The target was a GST N-terminal domain-containing protein.

Target sequence: MAIEYVTGKNKGRVVLYALSTCGWCNKTKELLREMGIEFSYIYVDLLDGQGREDVISAMEKWNPRGSFPTLVINDKHCIVGFHEDEIREALGK

Starting nanobody (VHH), numbered sequentially along the chain: QVQLVESGGGLVQAGGSLRLSCAASGFDYSDNSMAWYRQAPGKQRELVAAIILGIVRNYADFVKGRFTISRGNAKNTVYLQMNSLSVEDTAVYYCATLSPKSRGFEPAYWGQGTQVTVSS

The two are predicted to dock like this:
């Protein structure tokens, strides 16, 4: 499915914008799973029509280049690309 | 304690418009998924529109572009703009929060509803 939910430790609202064919997106997703974080991820390439437009519009607020992965935490902090150290610092403990 | 308060219902002539509002309180920040349902007398409650994760909008087929769900400036507020109303849209409209489940998002908490009546 294009929008998936992963159970885990509640660190606030965690949303991963991804492509289903993107290796860096998969690495980010697996890191969040390994850390046991509650999060949602959106495979933008699996959406079409209004749904895709809604996601692109929301994502551009954080990452105007529209590159993947884009990880948004608590509607405050955005990490573009796979950056393990930044992700662990933002969501670890 | 989650509370949902709908407003904006009323009587309107066919072809007219209404805007419904729903404010949720006591709602966990991670619960940014909300929906509108409706129930006509003697019928099952049915989905009208949803906004998932505060981002992705989804509409029932019968909406046919006439209704628009949107978020307010406050993250726990949603609106339903209803245009080109017909008598078949007469129902009690309910706001709901959605919780994630293994096969999608499902209603968790409900408002008390607001009556929409469309006269010919």
């Amino acid at each position: 499915m294009a929008i998936e939910y992963v159970t885990g430790k509640n660190k606030g609202r965690v949303v991963l914008y991804a492509l289903s064919t993107c290796g860096w997106c998969n690495k980010t997703k697996e890191l969040l799973r390994e850390m046991g974080i509650e999060f949602s991820y959106i495979y933008v390439d699996l959406l079409d029509g209004q749904g895709r437009e809604d996601v692109i519009s929301a994502m551009e607020k954080w990452n105007p280049r529209g590159s993947f992965p884009t990880l948004v935490i608590n509607d405050k902090h955005c990490i573009v690309g796979f950056h393990e150290d930044e992700i662990r610092e933002a969501l670890g403990k | 304690q989650v509370q949902l308060v709908e407003s904006g219902g009323g009587l309107v002539q066919a072809g007219g418009s209404l805007r419904l509002s729903c404010a949720a309180s006591g709602f966990d920040y991670s619960d940014n998924s909300m929906a509108w349902y409706r129930q006509a007398p003697g019928k099952q409650r049915e989905l009208v529109a949803a906004i998932i994760l505060g981002i992705v909008r989804n509409y029932a087929d019968f909406v046919k572009g006439r209704f628009t769900i949107s978020r307010g400036n406050a993250k726990n507020t949603v609106y339903l703009q209803m245009n080109s109303l017909s008598v078949e849209d007469t129902a009690v409209y309910y706001c709901a929060t959605l919780s994630p489940k293994s096969r999608g998002f499902e209603p968790a908490y409900w408002g008390q509803g607001t009556q929409v009546t469309v006269s010919s």

Every structure and effect on binding described here was computed by a predictive model, and none was measured.

The first candidate, R57L, was predicted to be severely damaging relative to the starting design, which served as the parent. R57, in the binder's CDR2, had formed a salt bridge with D54 on a target helix and hydrogen-bonded to it through the backbone. With leucine there, the binder could not be placed reliably on the target. Leucine keeps the backbone groups but has no charge, so loss of the salt bridge was the likely cause.

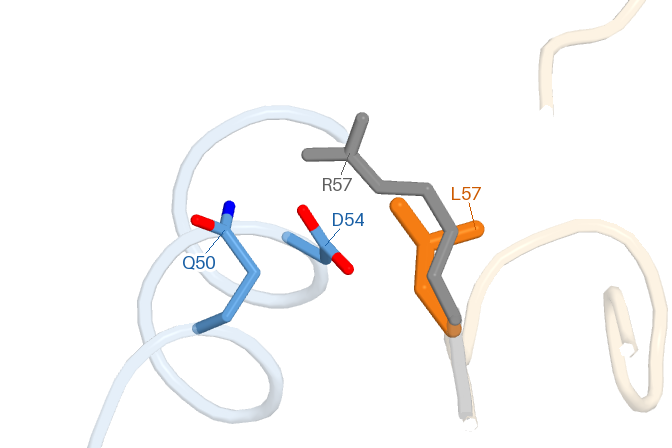
R57L laid onto the parent's pose, with the old side chain in gray, the new one in orange and target Q50 and D54 in blue. Here and below, any dashes link polar atoms that lie close in one sampled model; the description keeps to bonds found in a majority of the models.

K101T+G104R, in CDR3, ranked worse than the parent. Neither original residue had a steady contact with the target, yet the candidate's binding position became uncertain. The contacts did not explain this result.

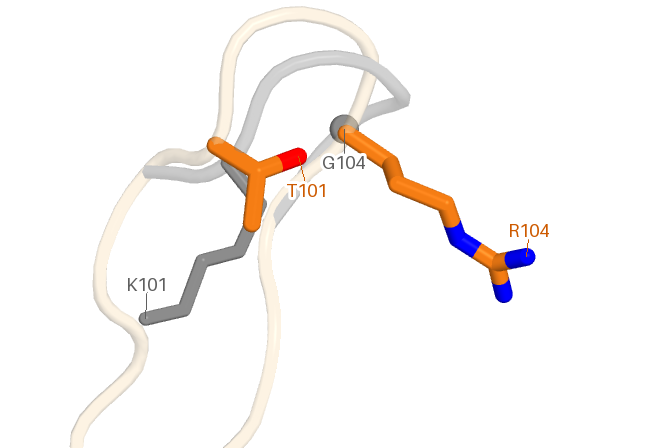
K101T+G104R on the parent's pose, with no target residue near enough to be drawn.

The CDR2 pair L53Q+I55M was computed to be strongly unfavorable. L53 had rested against target strand residues I3, S40 and I42, with its backbone hydrogen-bonded to target R13, while I55 lay against V55 and A58 of the target helix. No dependable complex was obtained. A polar amide and a more flexible side chain may have suited these largely nonpolar contacts poorly, although their effects could not be separated.

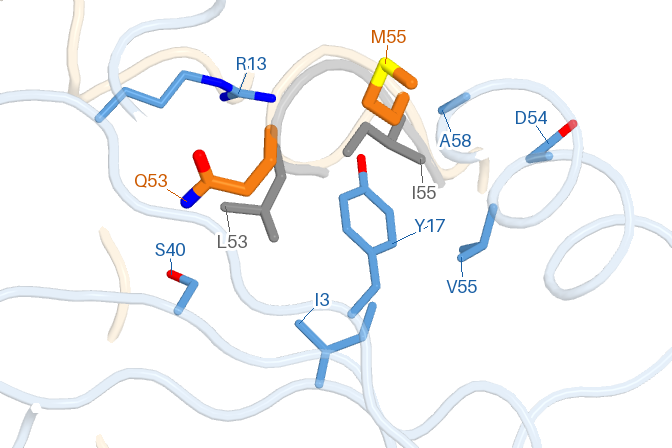
L53Q+I55M on the parent's pose, among target I3, R13, S40, V55 and A58.

With L53I+R57Y, the design ranked far worse and had no well-defined placement. Isoleucine moved the branch point of the side chain facing target I3, S40 and I42, and tyrosine removed the charge paired with target D54. Given the result for R57L, the lost charge alone could have been sufficient.

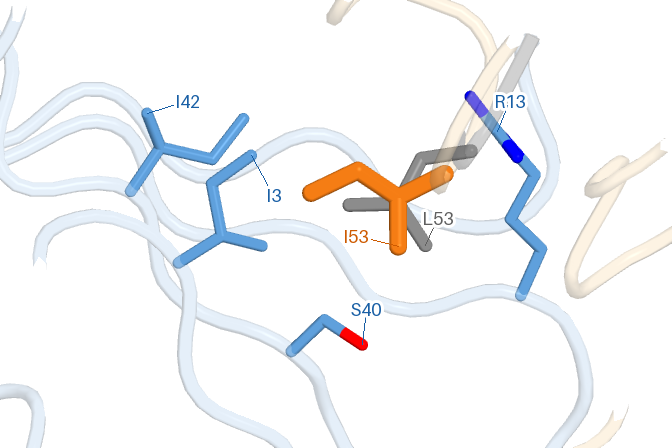
L53I overlaid on the parent's pose beside target I3, R13, S40 and I42.

Y29F+V56F was predicted to be very harmful. In the parent, Y29 of CDR1 leaned on target R13 and V56 of CDR2 on target I3, whereas the candidate lacked a convincing binding mode. The larger ring at 56 may have crowded the interface, but loss of the hydroxyl at 29 could also have contributed.

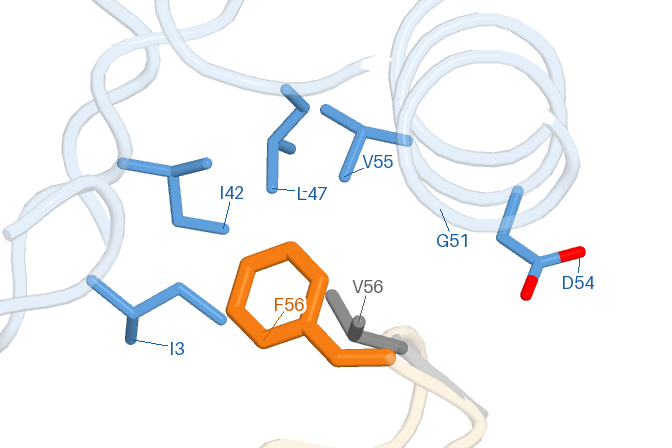
V56F on the parent's pose, surrounded by target I3, I42, L47, G51, D54 and V55.

L53E+R57H ranked far worse than the parent. Glutamate brought a negative charge to a position beside the hydrophobic target residues I3 and I42. Histidine, shorter than arginine and mostly neutral, was probably a poor partner for target D54. Either edit might explain why the binder's orientation was left unresolved.

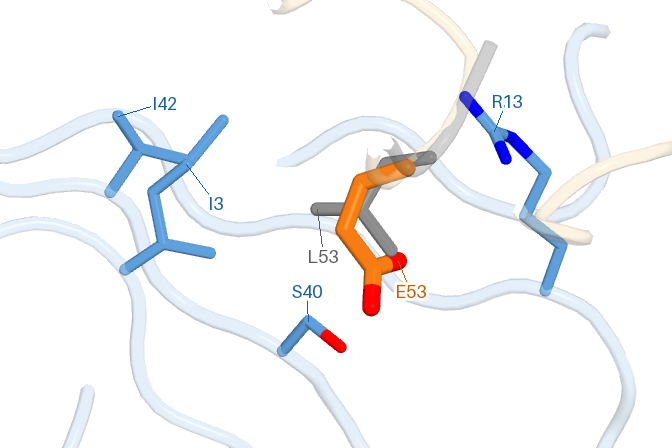
L53E set on the parent's pose near target I3, R13, S40 and I42.

Combining V56L+P100V was computed to be highly unfavorable. V56 had contacted target I3, and P100 in CDR3 had sat against target Y5, but the new residues could not be located with confidence. Proline both restrains a loop and stacks well on aromatic rings, so its loss was one plausible cause, and the altered shape at 56 was another.

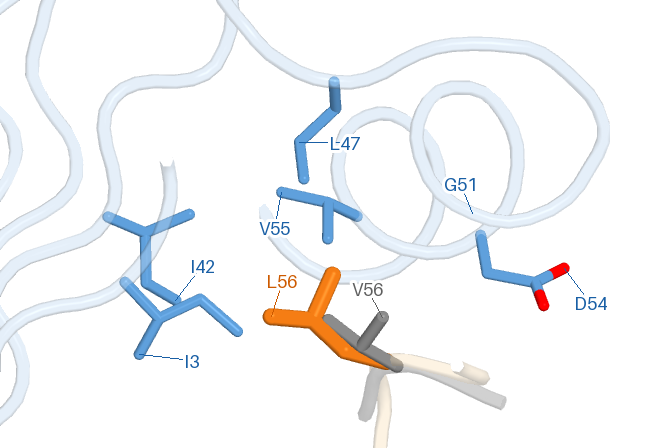
V56L with target I3, I42, L47, G51, D54 and V55.

D31Y+R103V was predicted to be helpful, and this candidate became the parent. D31 in CDR1 had made no lasting contact, whereas Y31 lay against target R13. In CDR3, R103 had only grazed target M1, and V103 had no steady partner. An aromatic ring is well suited to lying along an arginine, which made Y31 the likelier contributor, though it was not tested alone.

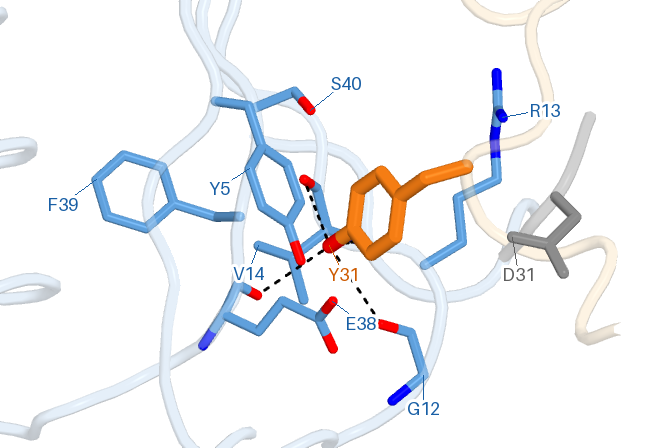
D31Y among target Y5, G12, R13, V14, E38, F39 and S40.

Against the new parent, R57N+S102A ranked far worse. S102 in CDR3 had no regular contact to lose, but the short, neutral asparagine could not reproduce the salt bridge to target D54. As with the earlier replacements of R57, no reliable complex emerged, again suggesting a need for the positive charge.

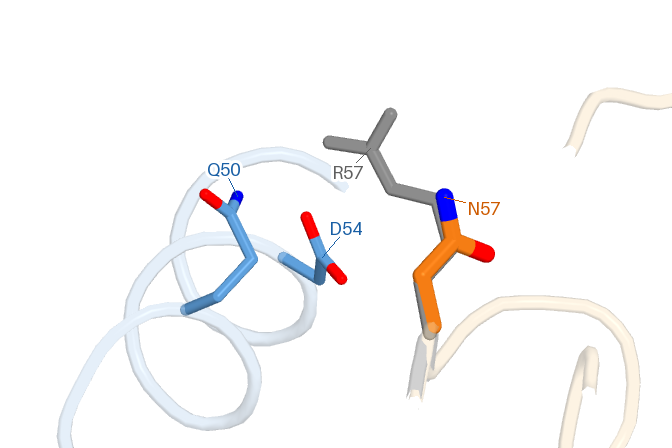
R57N placed on the parent's pose next to target Q50 and D54.

Y31P+P100L was predicted to be severely damaging. The edits removed the tyrosine that met target R13 and the proline that met target Y5, and the binder's placement became doubtful. Adding a proline to CDR1 while taking one from CDR3 may also have reshaped both loops.

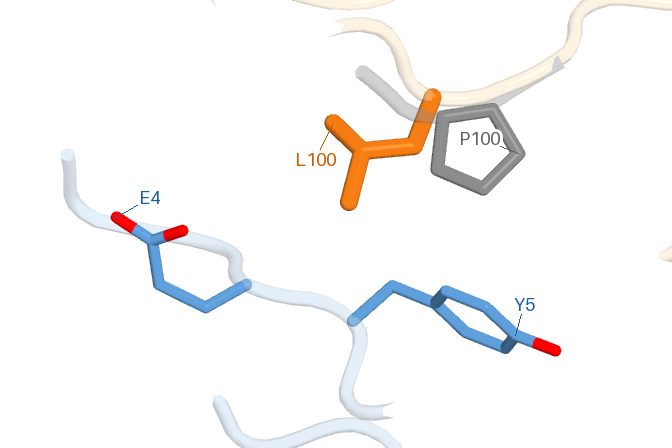
P100L on the parent's pose beside target E4 and Y5.

V56I+S102T was computed to be favorable, and both edits were carried forward. I56 kept the contact with target I3 and also reached target V55. T102, like the serine before it, had no steady partner, although neighboring K101 now touched target Y5. Isoleucine retains valine's branching and adds one carbon, which may have helped fill the space between the target's strand and helix. An indirect contribution from T102 remained possible.

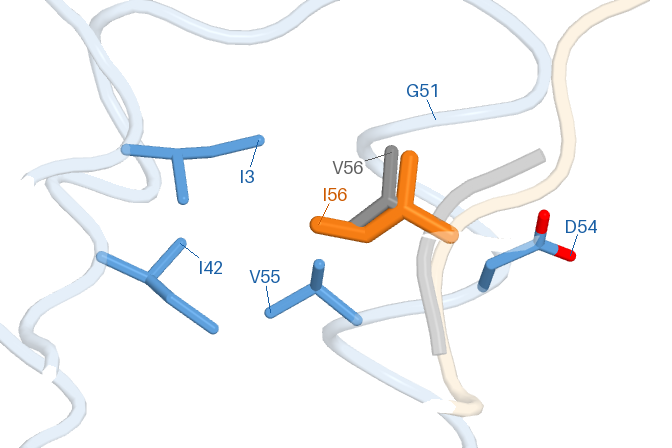
V56I with target I3, I42, G51, D54 and V55.

The candidate carrying Y31R+I52M ranked worse. In the updated parent, Y31 lay against target Y5, E38, F39 and S40 and hydrogen-bonded to the backbone of E38 and F39. R31 held none of these contacts. In CDR2, M52 only brushed target I3, against which I52 had packed, and binder K101 lost its contact with target Y5. Reduced packing at both edited sites probably explained the decline.

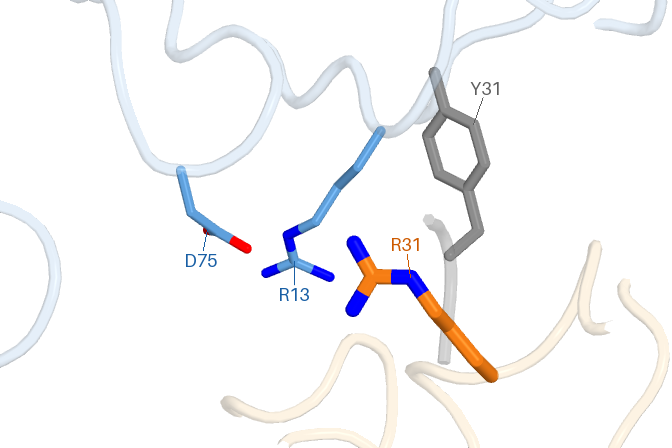
Y31R near target R13 and D75, with the parent laid onto the candidate's pose.

L53E+I55R was predicted to be very harmful. L53 had been seated against target S40 and I42, with its backbone bonded to target R13, and I55 had covered target V55 and A58. The candidate had no credible binding position, consistent with the cost of burying charged groups on a mostly nonpolar surface.

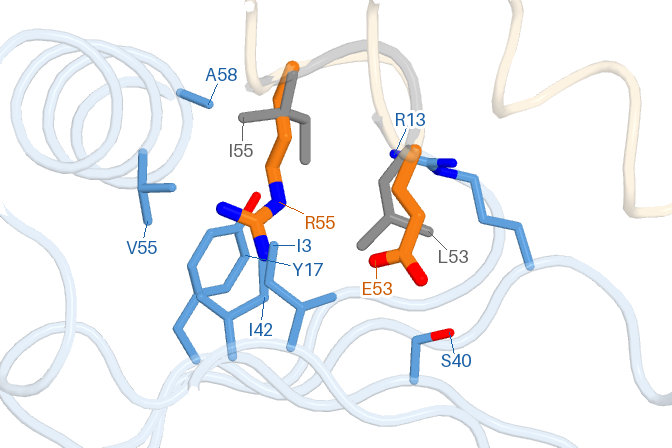
L53E+I55R on the parent's pose, with target R13, S40, I42, V55 and A58.

D28G+Y31V, both in CDR1, was computed to be unfavorable. Glycine gave up the hydrogen bond from D28 to target N10, and valine, which is small and has no hydroxyl, kept none of the tyrosine's contacts. The binder shifted, bringing V103 against target M1, separating K101 from target Y5 and moving R71 away from the like-charged target R13. The new contact and reduced repulsion apparently did not offset the losses.

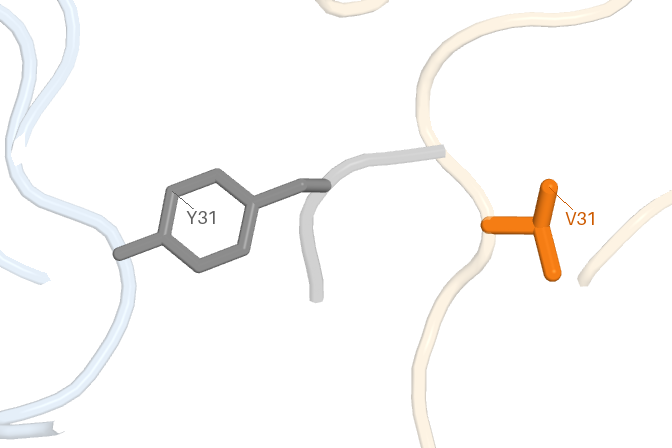
Y31V with the parent laid onto the candidate's pose and no target residue close enough to be drawn.

Y31D+I56L ranked far worse than the parent. D31 made only a backbone hydrogen bond to target R13 in place of the tyrosine's network, and binder K101 again left target Y5. L56 kept target V55 but exchanged target I3 for L47 and G51. Both candidates with leucine at 56 fared badly, hinting at a preference for branching near the backbone, although each carried a second edit.

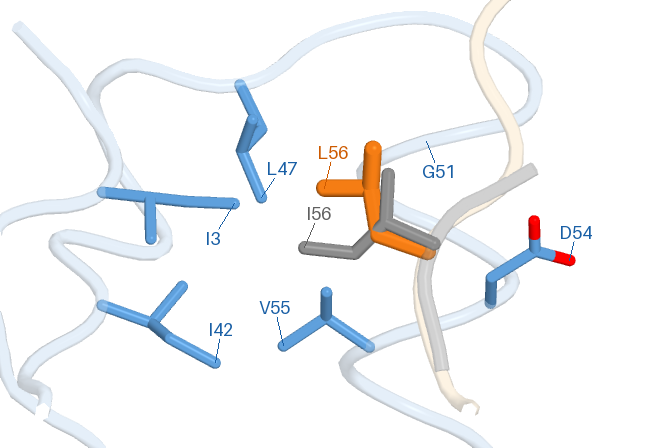
I56L among target I3, I42, L47, G51, D54 and V55.

The single CDR1 edit S30R was predicted to be highly advantageous and was retained. Serine had simply touched target R13. Arginine extended along target G12 and R13, hydrogen-bonded to N10 and formed a salt bridge with E38, while its backbone bonded to R13. Its length and charge appeared to let it link these target loop and strand residues. Binder Y31 also gained contact with target R13 and a hydrogen bond to the G12 backbone, and T102 formed a backbone-to-backbone bond with target Y5. The contacts of L53 with target S40 and of K101 with target Y5 were lost.

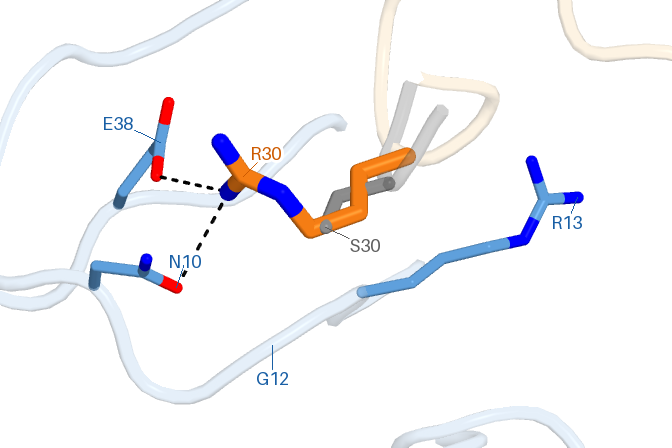
S30R with target N10, G12, R13 and E38.

The best design overall carried S30R+D31Y+V56I+S102T+R103V. It ranked far better than the start, and its interface was predicted with confidence.

Final sequence: QVQLVESGGGLVQAGGSLRLSCAASGFDYRYNSMAWYRQAPGKQRELVAAIILGIIRNYADFVKGRFTISRGNAKNTVYLQMNSLSVEDTAVYYCATLSPKTVGFEPAYWGQGTQVTVSS

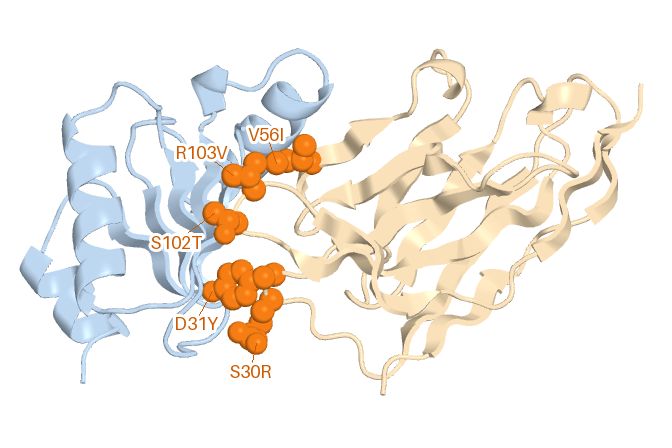
The final complex, with the target in pale blue, the binder in pale orange and side chains that differ from the start as orange spheres.

Taken together, the predictions favored arginine at binder positions 30 and 57, paired with target E38 and D54 respectively. Only these two preferences rested on single edits. The paired edits pointed to tyrosine at 31, whose ring and hydroxyl could engage the surface and backbone around target E38 to S40. They also suggested keeping CDR2 aliphatic, with I52 and L53 retained, I55 against target V55 and A58, and I56 spanning target I3 and V55. The modelled interface was completed by Y29 and the L53 backbone at target R13, P100 and the T102 backbone at target Y5, V103 at target M1 and E4, and a salt bridge from framework K75 to target D75.

The predictions most clearly disfavored losing the charge at 57. With less certainty about the individual edits, they also argued against polar or charged side chains at 53, methionine or arginine at 55, leucine or phenylalanine at 56, and replacing Y31 or P100.